The surface this binder covers lies mostly near the C-terminal end of its target, a DUF4365 domain-containing protein from Sphingomonadaceae. It takes in a strand, a helix bearing both charged and nonpolar side chains, and the loop that ends the chain. The binder is an 86-residue minibinder that meets this surface mainly with its strands. Everything said here about structure and binding comes from computed predictions, not from measurement.

Target sequence: MFDVWAPEHSVLREKVIEHIFLAELSRHLLLDVGQPFEVLRPEYDAFGYDIVVQVGDAMRHIQLKATTAGGSRAHVDVQLALAQKPGGCVVWMFVDPATLNLGPFLWFGGSVGQPLPPLGDRSVRHSRGDADGIKKVRSGLRRLPRGEFTRFDNIRDLAMAMFSGTAAP

Starting binder sequence: DDDDEDEIRSLMQKYLSSISDLSVSIVRRSGNVTRAELNYRKGGRRRTGRALLVRDRRRGYRRVRLYYQDPDGKYYSFTRTRRLRR

Predicted structure:
Amino acid sequence: MFDVWAPEHSVLREKVIEHIFLAELSRHLLLDVGQPFEVLRPEYDAFGYDIVVQVGDAMRHIQLKATTAGGSRAHVDVQLALAQKPGGCVVWMFVDPATLNLGPFLWFGGSVGQPLPPLGDRSVRHSRGDADGIKKVRSGLRRLPRGEFTRFDNIRDLAMAMFSGTAAP
Amino acid sequence: DDDDEDEIRSLMQKYLSSISDLSVSIVRRSGNVTRAELNYRKGGRRRTGRALLVRDRRRGYRRVRLYYQDPDGKYYSFTRTRRLRR
Repeated sequence: MFDVWAPEHSVLREKVIEHIFLAELSRHLLLDVGQPFEVLRPEYDAFGYDIVVQVGDAMRHIQLKATTAGGSRAHVDVQLALAQKPGGCVVWMFVDPATLNLGPFLWFGGSVGQPLPPLGDRSVRHSRGDADGIKKVRSGLRRLPRGEFTRFDNIRDLAMAMFSGTAAP
Repeated sequence: DDDDEDEIRSLMQKYLSSISDLSVSIVRRSGNVTRAELNYRKGGRRRTGRALLVRDRRRGYRRVRLYYQDPDGKYYSFTRTRRLRR
């Protein structure tokens, strides 16, 4: 039996989950919002995001995280480079291990077009110590606790938060 | 909670012009997120919309965010932050 959750399949599994997220978001944007949208993928992953989605004038640089539904994970490690991207945000998805269905969604982001909200100062240390056994700070990562996120039950509610424009004065 | 309905009404009326007869119906509360359905008149037509009210309570500040989807599918947001004195 093929084990989707075996460690040797992690890259495949992560890509499939990304495709499911994009498919569900795209379906919602196409059918429920009724607006054209663009999806951009980075040529390489040095810049702190996995995908860019633009709906009209609303642009989001999205870093994706995933955890098995029912998991007790208390935080995610966020690439600091995301903090300078327009409309940068983190989407942390819960995944049903039997079906790969997505939801709920935890979201961390500011207004459209604005930088990511402050990531705080919780540093991430390397998993291995140096020659003296001392674990050094991973300068490109920040630990973002689960409590910093807003929970949305479904993709439609998430999209409202992600692509809302500023109200007219 | 009546405070959620009043907050949604206040923000909608403050930031959207030319609406009347606004009705706010709370559909669901889940944690700090409240989903509401909106019914109102604009330009002589009855319209429906959808809103999410998010209340963040953090050390040093409280924040209210309202996300609103109009009948044409467009999304809007309003944010109000009050810093708590320390």

Each mutant is made from, and compared with, the best design so far, called the template. All substitutions are in the binder.

What happens with K74→R, at a fifth-strand lysine that has no lasting contact with the target? Predicted affinity stays about the same, and the template keeps K74. The arginine only grazes target Q35, so exchanging one positive side chain for another probably changes little at the interface.

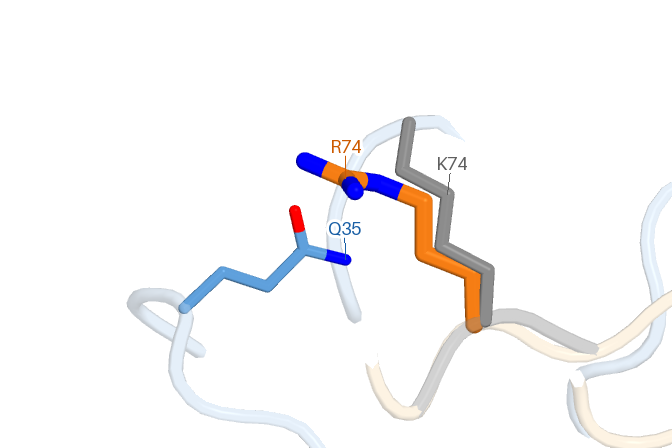
K74→R near target Q35, with the old side chain in gray, the new one in orange and the target in blue. In every panel, a dashed line is a polar contact in that particular model; the text counts only contacts that most of the models share.

Binder V54, in the third strand, rests against target T150. How does V54→E fare? Predicted affinity falls sharply, and V54 stays. The mutant cannot be placed reliably on the target, so its contacts are unknown. One plausible cost is putting a charged group, which prefers water, where a small nonpolar side chain had fitted.

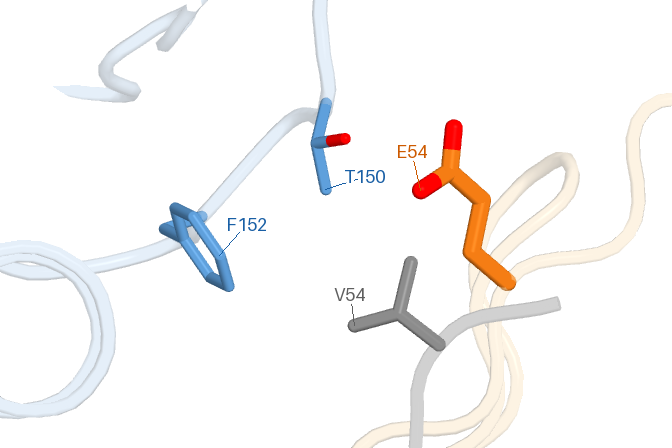
V54→E, laid onto the template's pose, with target T150 and F152.

What does Y75→W do? This fifth-strand tyrosine hydrogen-bonds to target H28, lies against target V33, A159, M160, F163 and S164, and pairs its backbone with that of target G165. The mutant is expected to be a weaker binder and is set aside. Its position on the target is uncertain, but the larger double ring may not fit among so many neighbors.

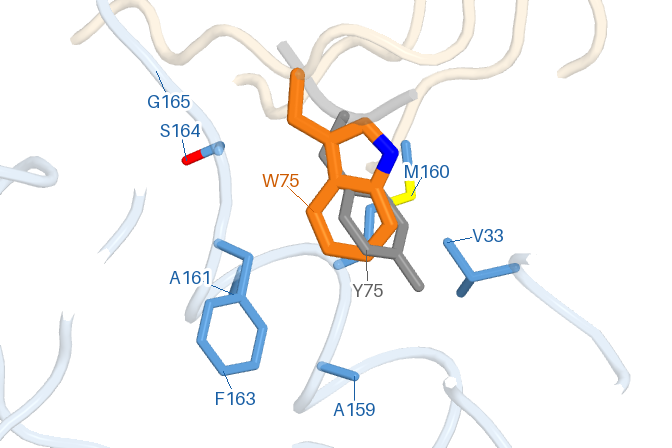
Y75→W among target V33, A159, M160, F163, S164 and G165.

Next door, binder Y76 makes a hydrogen bond through its backbone to target S164. What follows from Y76→R? A large drop in predicted affinity leaves the template unchanged. No dependable bound arrangement emerges. Arginine could make the same backbone bond, so that contact alone does not explain the loss.

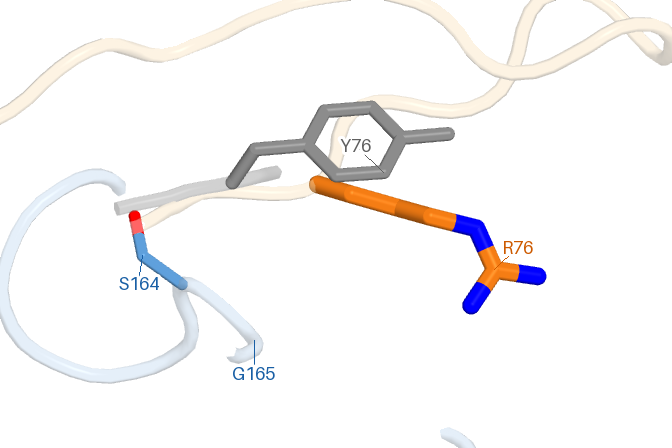
Y76→R, overlaid on the template's pose, beside target S164 and G165.

What if Y67→F and S77→Y are made together? Binder Y67, in the fourth strand, touches target M160, A161 and S164, while binder S77, in the fifth, hydrogen-bonds to the backbone of target G165 and A167. Predicted affinity falls, and neither substitution is kept. The modelled complex is too uncertain to read. The cause could be the hydroxyl removed at 67, the bulk added at 77, or both.

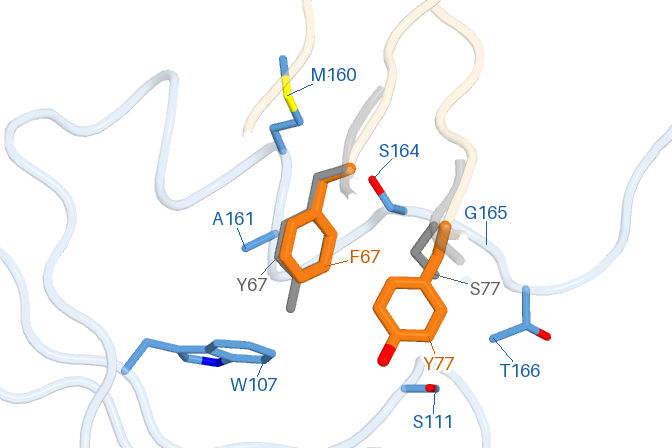
Y67→F and S77→Y with target W107, S111, M160, A161, S164 and G165.

How does V54→H affect the site where the binder's valine meets target T150? The result is expected to bind more weakly, so valine remains. There is no trustworthy placement from which to read contacts. Since histidine and glutamate are both larger and more polar than valine, the site seems to prefer a compact nonpolar group.

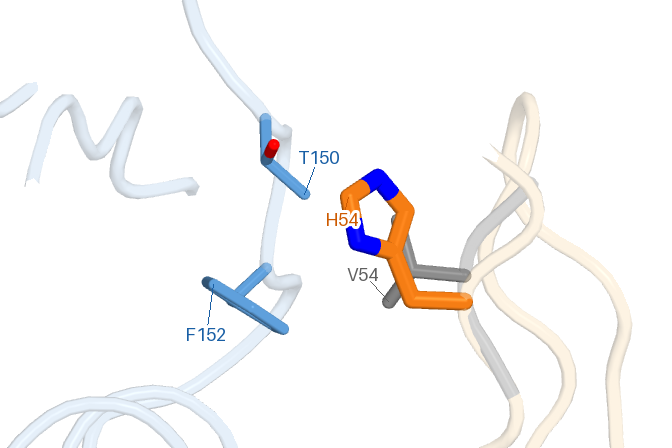
V54→H next to target T150 and F152.

What comes of Y76→H, at the tyrosine whose backbone bonds to target S164? Predicted affinity is essentially unchanged, and the template retains Y76. Histidine preserves the backbone bond and also leans on target A167. Set beside the arginine result, this suggests that a flat, largely uncharged ring suits the position.

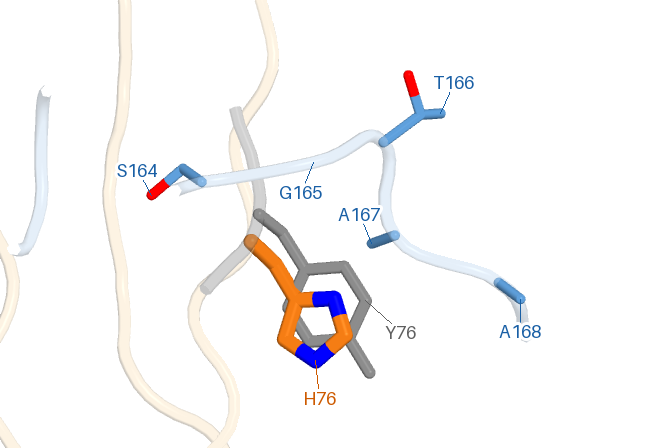
Y76→H along the target loop from S164 to A168.

Binder Y15 reaches from the first helix to target A167. Does Y15→F make a difference? The mutant is expected to bind about as well as the template, which keeps Y15. Phenylalanine contacts target A167 and A168. Alanines offer only small nonpolar side chains, so the ring probably matters more here than the hydroxyl.

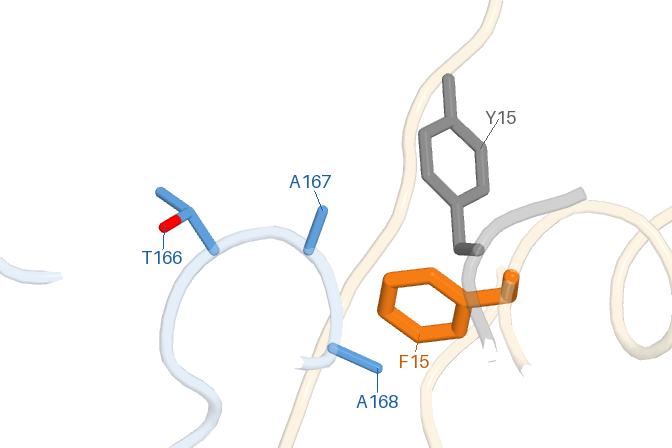
Y15→F beside target T166, A167 and A168.

What is the effect of S77→N, at the serine that bonds to the backbone of target G165 and A167? Predicted affinity rises, and this mutant becomes the template. Asparagine hydrogen-bonds to target S111 and S164 and to the backbone of S164 and G165, while nestling against S164. The backbone pairing with G165 persists, though that with A167 drops out, as does binder Y67's contact with target S164. The amide, longer than serine's side chain and able both to donate and to accept hydrogen bonds, probably reaches polar partners that serine cannot.

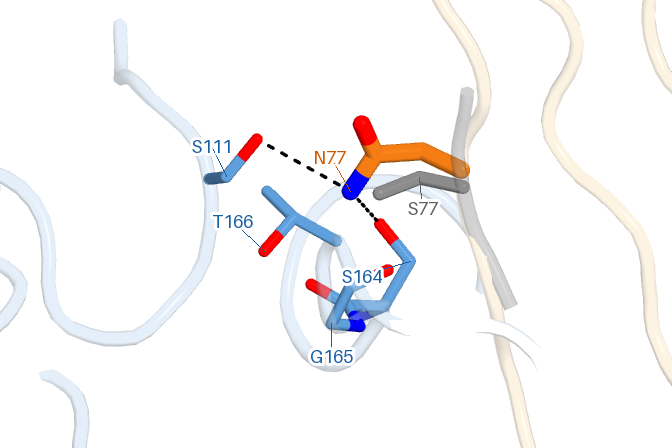
S77→N with target S111, S164, G165 and T166.

Farther along the fifth strand, binder R80 has no consistent partner on the target. What does R80→V bring? The mutant is expected to be a stronger binder, and V80 is carried forward. Valine has no regular partner either. Elsewhere, binder Y67 regains target S164 and binder L16 loses target P169. These shifts do not clearly explain the gain, although valine's preference for strands may steady the sheet.

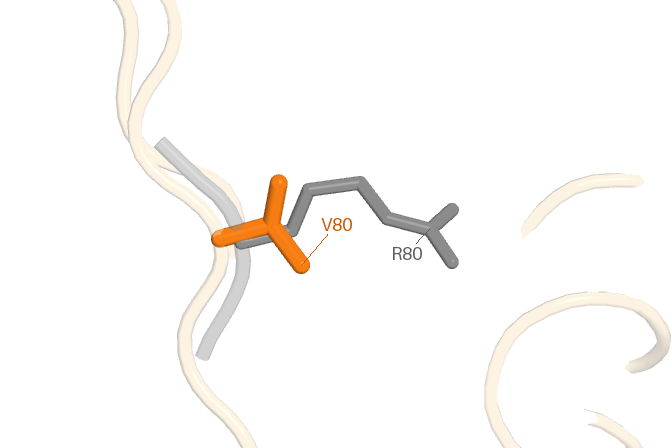
R80→V, with no target residue close enough to be drawn.

Neither R9, in the binder's first helix, nor D56, in its third strand, holds a contact with the target. What happens when R9→K and D56→K are combined? Predicted affinity goes up, and both enter the template. K9 stays out of contact, while K56 hydrogen-bonds to the backbone of target G147. Binder Y15 gains contact with target A167, A168 and P169, and binder R35 is no longer close to the like-charged target R156. Binder R65 loses its bond to target T150, and binder Y67 its contact with S164. Replacing a negative charge with a positive one near target E148 may help, but the two substitutions are not tested separately.

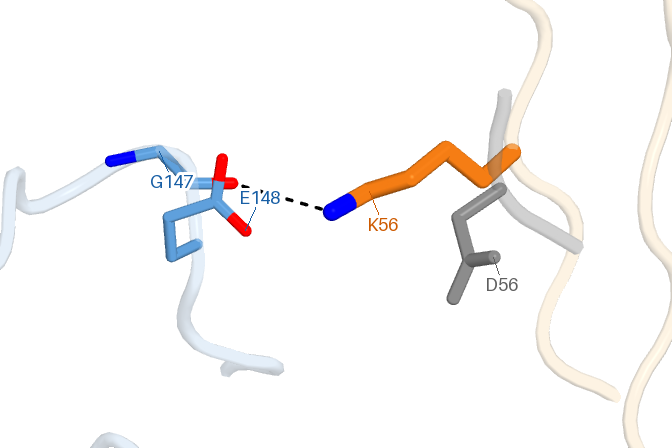
D56→K near target G147 and E148.

In this template, binder Y76 lies against target G165 and A167. Where does Y76→E lead? It lowers predicted affinity and is not adopted. Glutamate keeps only the A167 contact, and binder Y15 loses target A167 and A168, although binder Y75 and N77 add contacts. With side chains of either charge now disfavored at 76, loss of the ring is a likelier explanation than the sign of the charge.

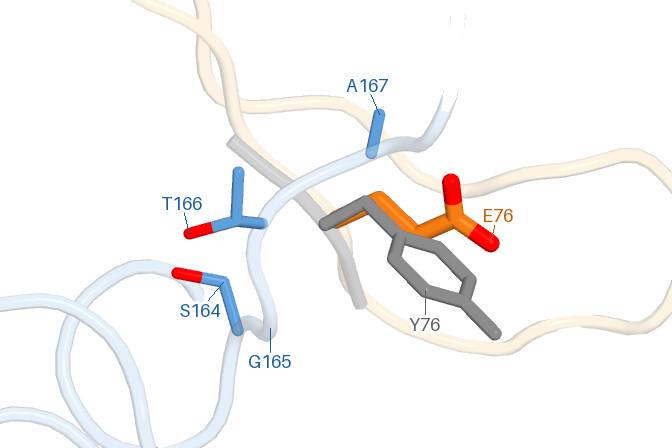
Y76→E beside target S164, G165, T166 and A167.

What about Q69→M, at a fourth-strand glutamine that just brushes target M160? A weaker binder is predicted, so Q69 stays. Methionine makes no more of M160 than glutamine did. Binder Y75 picks up target A159, but binder Y15 and Y68 lose target A167, and binder Y76 loses target G165. The cost may be indirect, through a looser hold on the target's terminal loop.

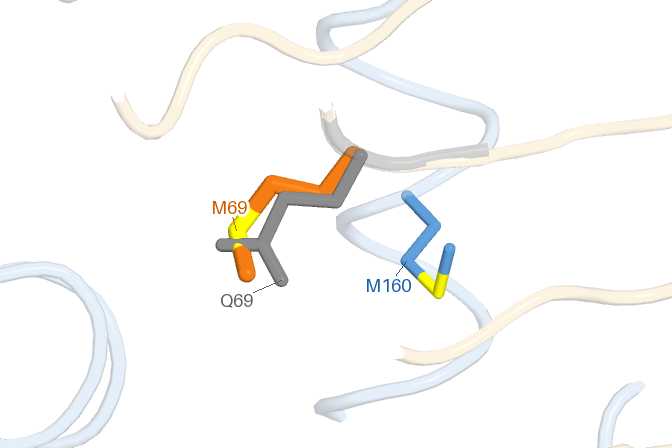
Q69→M next to target M160.

How do K14→R and Y75→P act together? Binder K14, in the first helix, makes no sustained contact, whereas Y75 now sits against target M160, F163 and S164 and pairs with the backbone of G165. Predicted affinity falls steeply, and both are discarded. R14 also finds no partner. P75 keeps S164 and the backbone bond but loses M160 and F163, and several other contacts rearrange. Removing a large ring from this nonpolar patch is a likely cause, though the paired change cannot establish that.

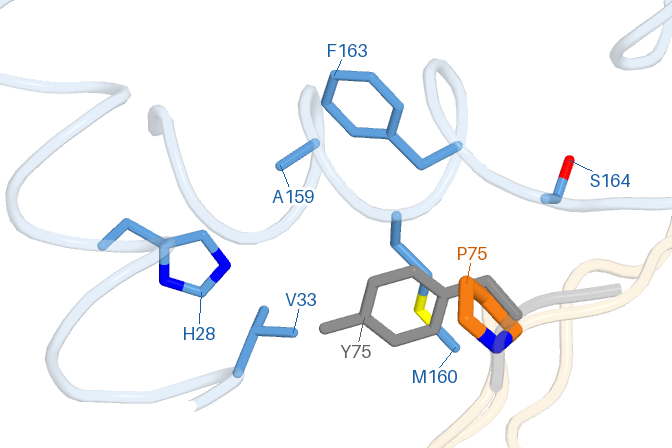
Y75→P with target H28, V33, A159, M160, F163 and S164.

What does Y67→F do alone, now that the tyrosine touches target F152 and A161? This mutant is expected to be a much weaker binder, and the template keeps Y67. Phenylalanine contacts target M160, A161 and S164 but not F152. Binder Y75 and N77 gain contacts, while binder Y15 loses target A167, A168 and P169. The hydroxyl appears to matter, perhaps by positioning the ring, but it shows no hydrogen bond to the target that would explain so large an effect.

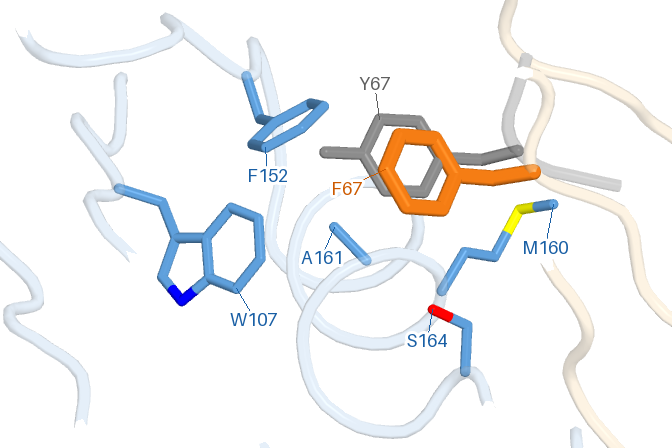
Y67→F among target W107, F152, M160, A161 and S164.

Binder R35, in the second strand, forms a salt bridge with target D157. What results from R35→S? Predicted affinity rises, and S35 joins the template. Serine scarcely reaches D157, but binder R28 now forms a salt bridge with it. Because binder R50 also pairs with D157, removing R35 may ease crowding among positive side chains while leaving the aspartate well partnered.

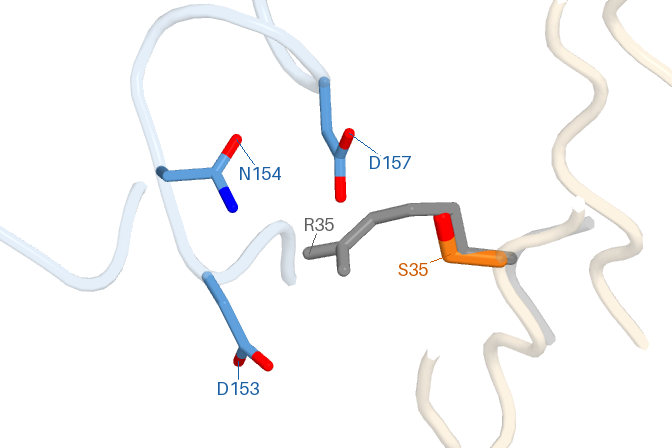
R35→S near target D153, N154 and D157.

This mutant is the best design overall. It carries R9→K, R35→S, D56→K, S77→N and R80→V, its interface is modelled with confidence, and it is expected to be a much stronger binder than the starting design.

Final binder sequence: DDDDEDEIKSLMQKYLSSISDLSVSIVRRSGNVTSAELNYRKGGRRRTGRALLVRKRRRGYRRVRLYYQDPDGKYYNFTVTRRLRR

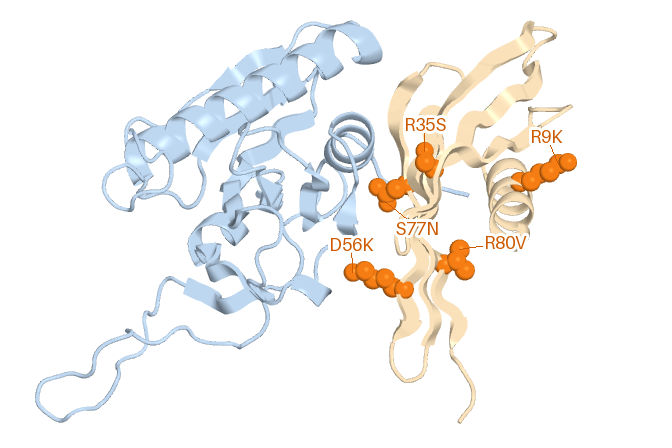
The whole final complex, with the target in pale blue, the binder in pale orange and the side chains that differ from the start as orange spheres.

What, then, does this target want from a binder? Along its terminal loop, the predictions favor a strand that pairs with the backbone of target G165 and A167 through binder positions 75 and 77. They favor asparagine at 77, reaching target S111 and S164, and tyrosine at 75 and 67, covering the nonpolar patch of target F152, M160, A161 and F163. Rings at binder 15, 68, 76 and 78 gather around target A167, with phenylalanine tolerated at 15 and histidine at 76.

Across the target's strand and helix, the predictions favor compact, nonpolar valine at binder 54 against target T150. Binder V33 and L52 extend that packing to target F152, binder S30 hydrogen-bonds to target R151 and D153, and binder R28 and R50 supply positive partners for target D153 and D157, though none of these supporting positions is varied. Serine is preferred to arginine at binder 35, as is valine at 80, and lysines at 9 and 56 are favored as a pair.

The changes to avoid, by the same predictions, are larger polar side chains at binder 54, a charge of either sign at 76, removal of the hydroxyl at 67, methionine at 69, and tryptophan or probably proline at 75.